Side-chain substitutions in an antibody Fv against diaminopimelate epimerase

The site on diaminopimelate epimerase from the Brucella/Ochrobactrum group poses a mixed chemical problem. Acidic side chains, neutral polar groups and exposed backbone lie among nonpolar residues, so a binder has to cover the nonpolar surface while replacing the hydrogen bonds that buried polar groups would otherwise make with water. All structures and binding changes described here are computational predictions, not experimental observations.

Target sequence: MAVTLLHGTGNLICDGVDVGGVEFSIASPEDGPDVTRRGKVWGNKAAVAAAMNATKTELAVPESGGLLLLDIQEQDRDGGALFTVLQPATV

Starting Fv: VH: QVQLVQSGAEVKKPGASVKVSCKASGYRSTRLNLHWVRQAPGQRLEWMGWIHLESGETRYSQKFQDRVTITRDTSTTTAYMELSSLRSEDTAVYYCALARAQRKGINLNIWGQGTMVTVSS VL: DIVMTQSPDSLAVSLGERATINCKSSQSLFDSDKDKNYVAWYQQKPGQPPNLLIYWGSIRQSGVPDRFSGSGSGTDFTLTISSLQAEDVAVYYCHQTYDEPLTFGGGTKVEIK

Residues are numbered sequentially along each chain, not by an antibody scheme. In the starting model, the third heavy-chain loop and the region around the second light-chain loop meet target Met52 and Asn53 on a helix, while the first heavy-chain loop lies against target Leu69, Asp71 and Gln73 on a strand. Each round modifies the best design so far, called the reference, and is compared with it.

In round 1, predicted binding under heavy-chain Asn109Lys is severely impaired. The original asparagine, in the third heavy-chain loop, rests against target Thr55. The variant cannot be placed reliably on the target, so poor tolerance of a longer, charged side chain here is only an inference. The starting design remains the reference.

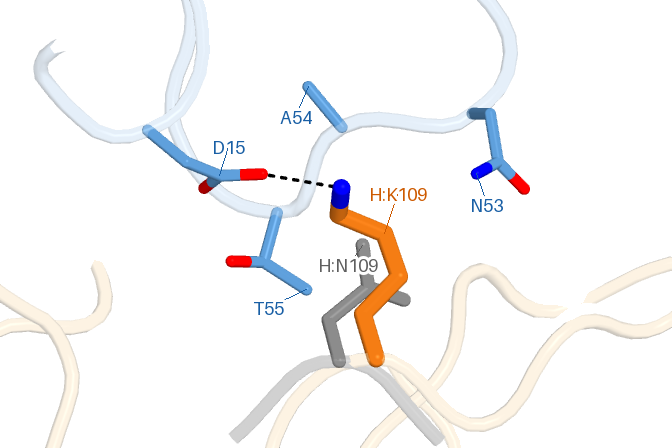
Heavy-chain Asn109Lys beside target Asp15, Asn53 and Thr55, with the old side chain gray, the new one orange and target residues blue. In every panel, a dashed line is a polar contact in that particular model; a bond that most other predictions lack is treated as absent in the text.

With heavy-chain Leu32Met/Ile110Tyr, the round 2 binder is expected to track the reference closely. Methionine keeps the leucine's contact with target Thr55. Tyrosine packs against that threonine, which isoleucine only grazes, and hydrogen-bonds to target Asp15. Among other shifts, heavy-chain Arg31 loses its salt bridge to target Asp71, so gains and losses may cancel. Neither substitution is kept.

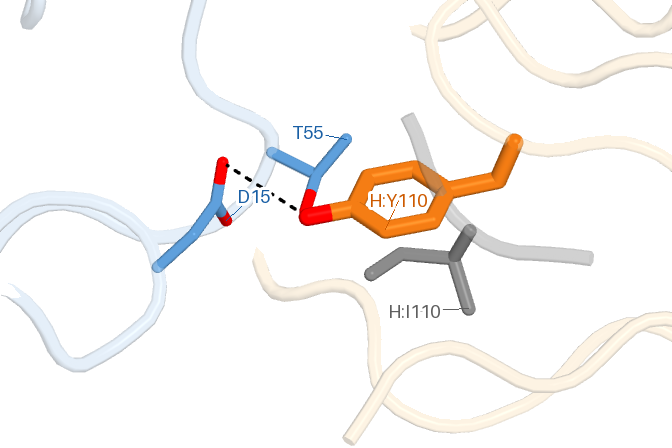
Heavy-chain Ile110Tyr with target Asp15 and Thr55.

For heavy-chain Arg28Pro/Ser29Asp in round 3, the computed binding verdict is steady. In the first heavy-chain loop, proline keeps the arginine's contact with target Leu69 and exchanges target Ala89 for Lys56. Aspartate finds no lasting partner, and the hydrogen bonds from heavy-chain Ser29 and Thr30 to target Asp71 disappear, suggesting that they contribute little. The reference is unchanged.

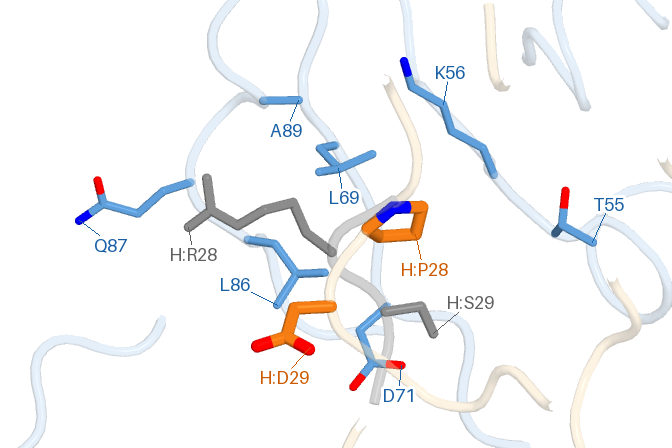
Heavy-chain Arg28Pro/Ser29Asp with target Lys56, Leu69, Asp71 and Ala89.

Round 4 evaluates light-chain Gln61Tyr, and the prediction is strongly beneficial. Glutamine, in the second light-chain loop, only brushes target Asp15 and Asn53, whereas tyrosine lies against Asp15 and hydrogen-bonds to it. Its rigid ring plausibly holds a donor within reach of the carboxylate. Heavy-chain Asn109 also gains hydrogen bonds to target Asp15 and Asn53, while heavy-chain Ser29 and Thr30 lose theirs to target Asp71. This variant becomes the reference.

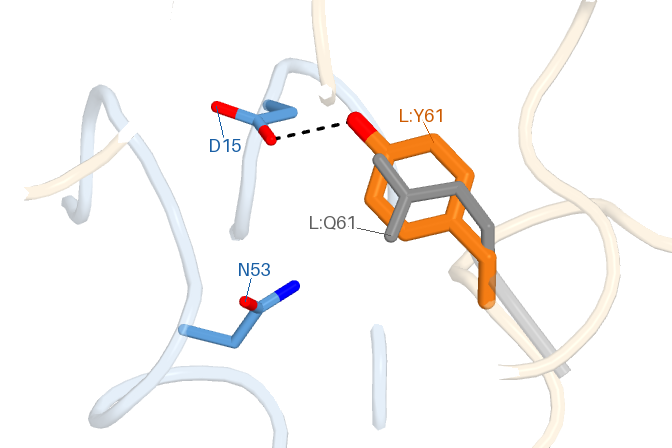
Light-chain Gln61Tyr with target Asp15 and Asn53.

Round 5 alters the binder by heavy-chain Asn107Arg, and its modelled grip is greatly loosened. The asparagine touches target Asn53 and hydrogen-bonds to it, while the variant has no dependable bound arrangement. Arginine is probably too long to reproduce this close polar pairing, and it is discarded.

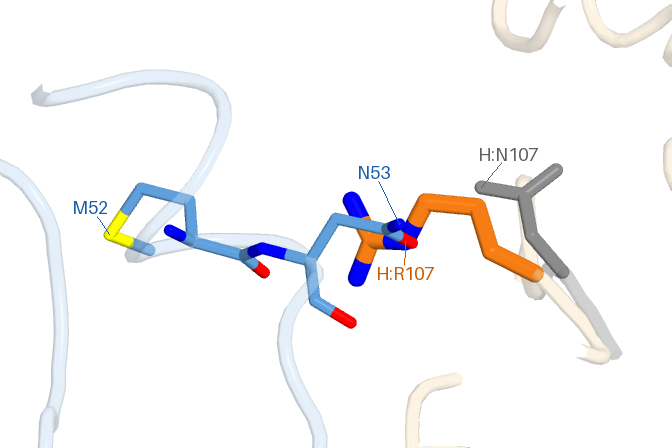
Heavy-chain Asn107Arg, overlaid on the reference pose, with target Met52 and Asn53.

What heavy-chain Arg100Leu/light-chain Trp56Met does in round 6 is sharply reduce predicted binding. In the reference, the arginine hydrogen-bonds to the backbone of target Met52, Ile72 and Gln73, and the tryptophan covers target Met52 and Asn53. No trustworthy complex emerges for the variant. A leucine side chain cannot make those bonds and methionine offers less surface than tryptophan, but the two effects cannot be separated. Both substitutions are dropped.

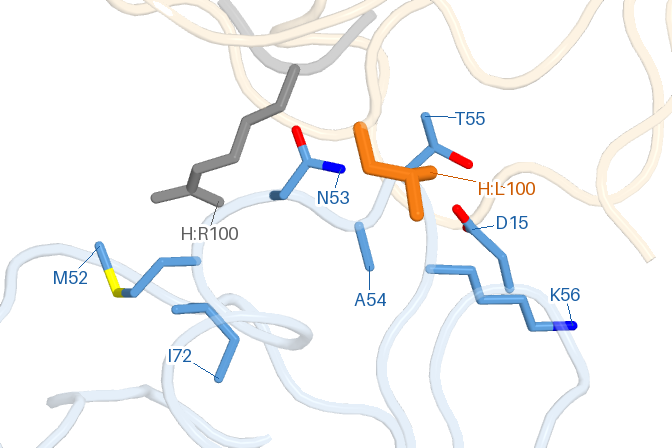
Heavy-chain Arg100Leu, overlaid on the reference pose, with target Met52, Asn53 and Ile72.

In round 7, computed binding under light-chain Ser62Phe is heavily impaired. Serine rests on target Val17, and phenylalanine extends this to target Cys14, Asp15, Val19, Ala50 and Ala54. Elsewhere, heavy-chain Arg31 stops packing against target Asp71, and heavy-chain Asn109 loses a hydrogen bond to target Asn53. The ring's added contacts may reflect crowding more than fit, and serine stays.

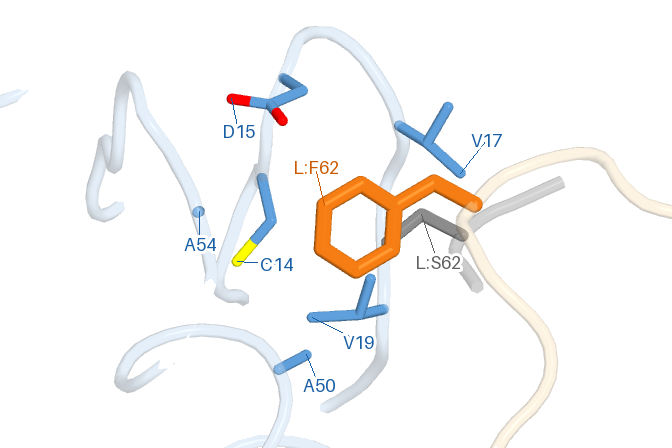
Light-chain Ser62Phe with target Cys14, Asp15, Val17, Val19, Ala50 and Ala54.

With heavy-chain Asn109Lys, now alongside light-chain Tyr61, the round 8 binder is expected to fall far short of the reference. Here the asparagine hydrogen-bonds to target Asp15 and to both the side chain and backbone of target Asn53. The variant again lacks a reliable placement and is rejected. Even with an aspartate nearby, a positive charge apparently cannot replace a compact amide that both donates and accepts hydrogen bonds.

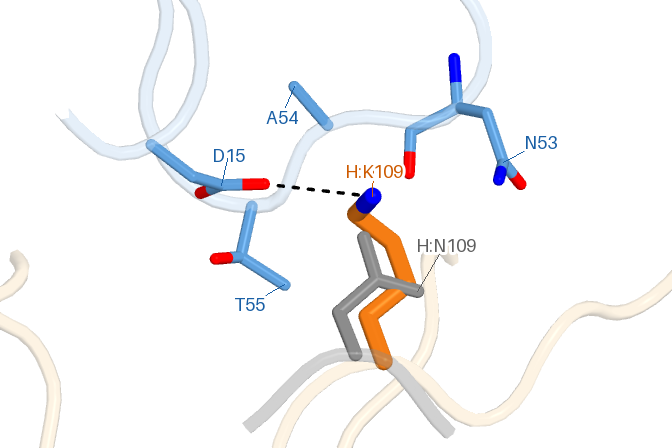
Heavy-chain Asn109Lys with target Asp15, Asn53, Ala54 and Thr55.

For heavy-chain Ile106Ser in round 9, the verdict is improved predicted binding. Neither residue makes a stable contact with the target, and heavy-chain Asn107 and Asn109 each lose an interaction with target Asn53, so the contacts do not explain the gain. An indirect effect on the third heavy-chain loop is possible. The serine joins light-chain Tyr61 in the reference.

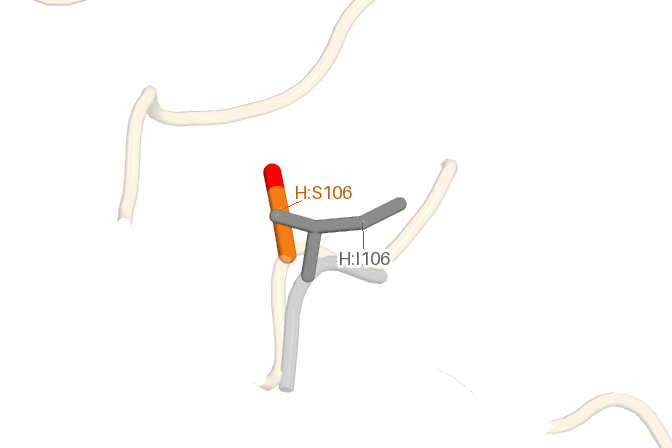
Heavy-chain Ile106Ser, with no target residue near enough to be drawn.

Round 10 evaluates heavy-chain Arg100Tyr, and the prediction is strongly detrimental. Tyrosine retains the packing and backbone hydrogen bond at target Ile72 but loses the bonds to target Met52 and Gln73. Heavy-chain Arg31 also gives up its salt bridge to target Asp71. A single hydroxyl seemingly cannot link helix and strand as the branched guanidinium group does, so the arginine is retained.

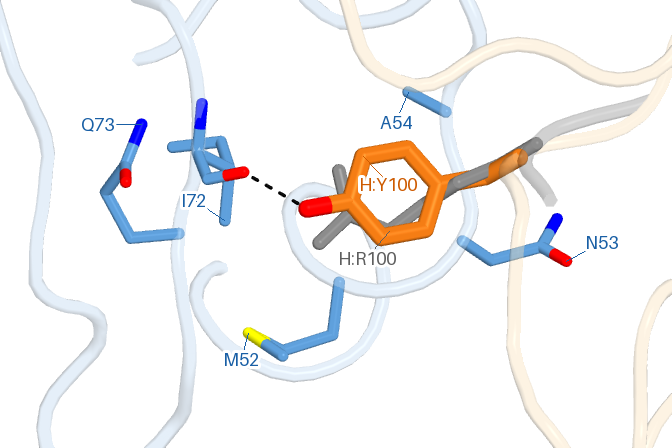
Heavy-chain Arg100Tyr with target Met52, Asn53, Ile72 and Gln73.

Round 11 alters the binder by heavy-chain Leu32Thr/light-chain Ser62Ile, and its modelled grip is loosened. Threonine touches target Thr55 as leucine does, while isoleucine adds target Cys14 and Val19 to the serine's contact with Val17. The result fits the crowding inferred in round 7, although the threonine may also be responsible. Neither substitution is carried forward.

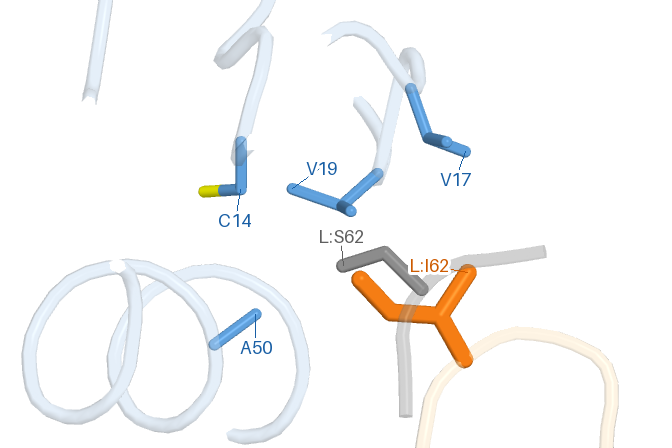
Light-chain Ser62Ile with target Cys14, Val17, Val19 and Ala50.

The effect of light-chain Tyr55Asp in round 12 is to reduce predicted binding greatly. This framework tyrosine lies against target Asn53, and the variant settles into no convincing position. Aspartate removes the ring and probably leaves a poorly solvated charge beside the target helix. The reference stands.

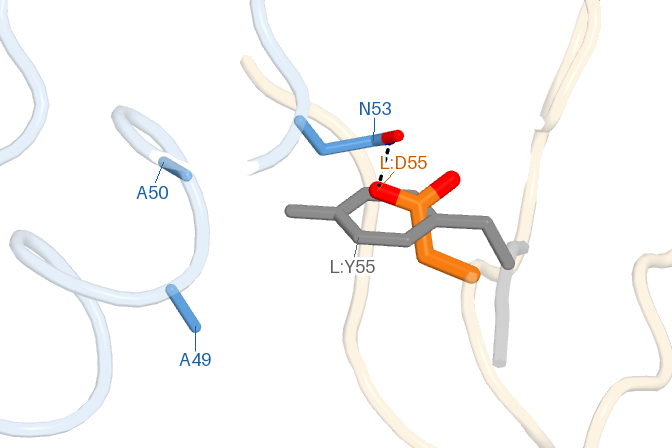
Light-chain Tyr55Asp with target Ala49, Ala50 and Asn53.

In round 13, predicted binding under heavy-chain Gly26Arg/light-chain Tyr55Phe is improved. Phenylalanine preserves the packing against target Asn53, which suggests that the ring matters more than the hydroxyl, and light-chain Ile59 gains contact with target Ala49. The arginine has no persistent partner, and the glycine's backbone hydrogen bond to target Lys56 is lost. Neither substitution can be credited alone, and both enter the reference.

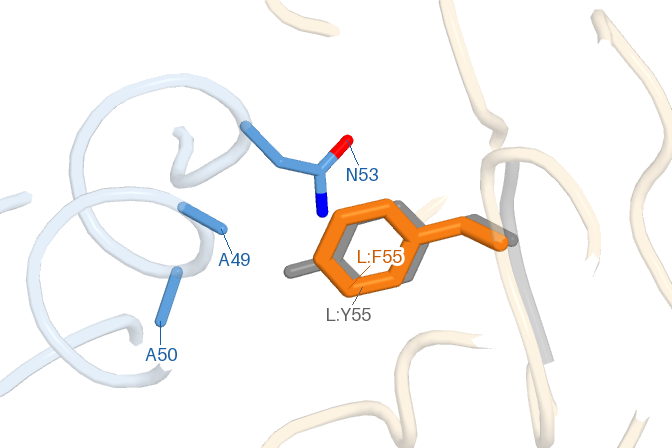
Light-chain Tyr55Phe with target Ala49, Ala50 and Asn53.

With heavy-chain Leu98Tyr, the round 14 binder is expected to underperform the reference. Leucine, at the base of the third heavy-chain loop, sits against target Thr55, which the larger tyrosine scarcely contacts. Heavy-chain Arg28 also loses its hold on target Leu69 and Gln87, as heavy-chain Tyr27 meets target Lys56 and Leu69. The ring may displace the neighboring loop, and leucine is kept.

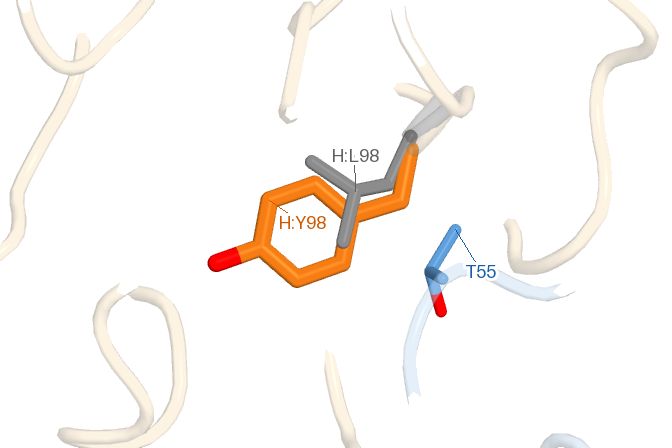
Heavy-chain Leu98Tyr with target Thr55.

For heavy-chain Arg28Tyr in round 15, the computed verdict is essentially unchanged binding. Arginine contacts target Leu69 and Leu86 and hydrogen-bonds to the backbone of target Gln87, whereas tyrosine lies against target Lys56 and Leu69. As with proline in round 3, one set of contacts appears to serve about as well as another. The substitution is not adopted.

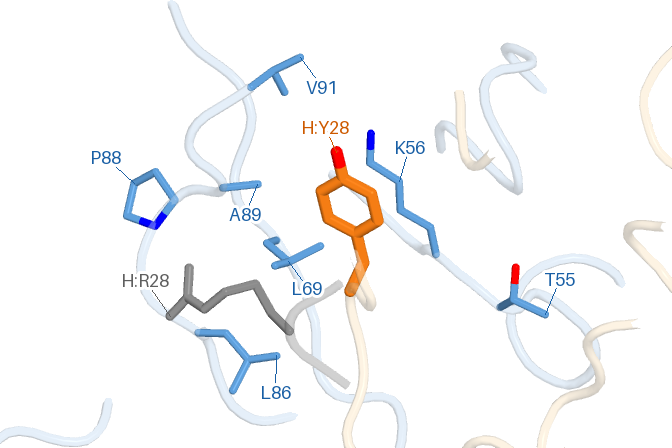
Heavy-chain Arg28Tyr with target Lys56, Leu69 and Leu86.

The best design overall is the round 13 variant, which carries heavy-chain Gly26Arg/Ile106Ser and light-chain Tyr55Phe/Gln61Tyr. It is predicted to bind far better than the starting Fv, and its interface is modelled with confidence.

Final Fv: VH: QVQLVQSGAEVKKPGASVKVSCKASRYRSTRLNLHWVRQAPGQRLEWMGWIHLESGETRYSQKFQDRVTITRDTSTTTAYMELSSLRSEDTAVYYCALARAQRKGSNLNIWGQGTMVTVSS VL: DIVMTQSPDSLAVSLGERATINCKSSQSLFDSDKDKNYVAWYQQKPGQPPNLLIFWGSIRYSGVPDRFSGSGSGTDFTLTISSLQAEDVAVYYCHQTYDEPLTFGGGTKVEIK

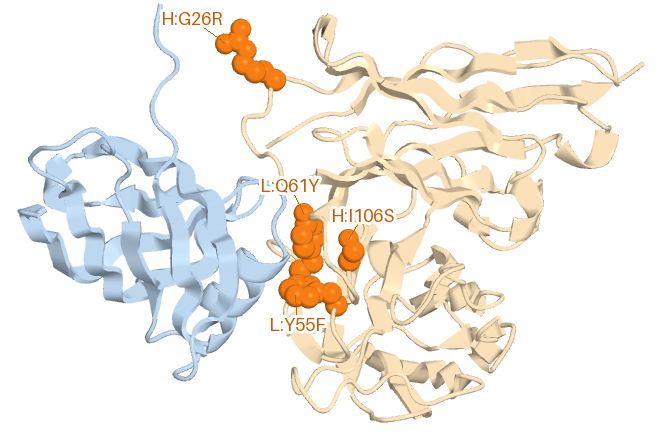
The final complex, with the target pale blue, the binder pale orange and side chains that differ from the start as orange spheres.

The predictions favor a binder organized around target Met52, Asn53, Thr55 and Asp15. On the heavy chain, they call for arginine at position 100 to bridge backbone groups of the target helix and strand, compact amides at 107 and 109 beside target Asn53, and leucine over tyrosine at 98 against target Thr55. On the light chain, they favor an aromatic ring at 55 against target Asn53 and tyrosine at 61 to engage target Asp15, the substitution with the largest predicted gain. Light-chain Trp56 and heavy-chain Arg31 also line the interface, although neither is tested alone. Serine is preferred to isoleucine at heavy-chain 106 despite having no steady contact, and heavy-chain 28 tolerates quite different side chains.

The predictions disfavor long cationic residues at heavy-chain 107 and 109, replacement of heavy-chain Arg100, aspartate at light-chain 55 and bulky nonpolar residues at light-chain 62. At this site, side chains that match the local space and hydrogen-bonding partners are expected to serve better than those that simply touch more of the target.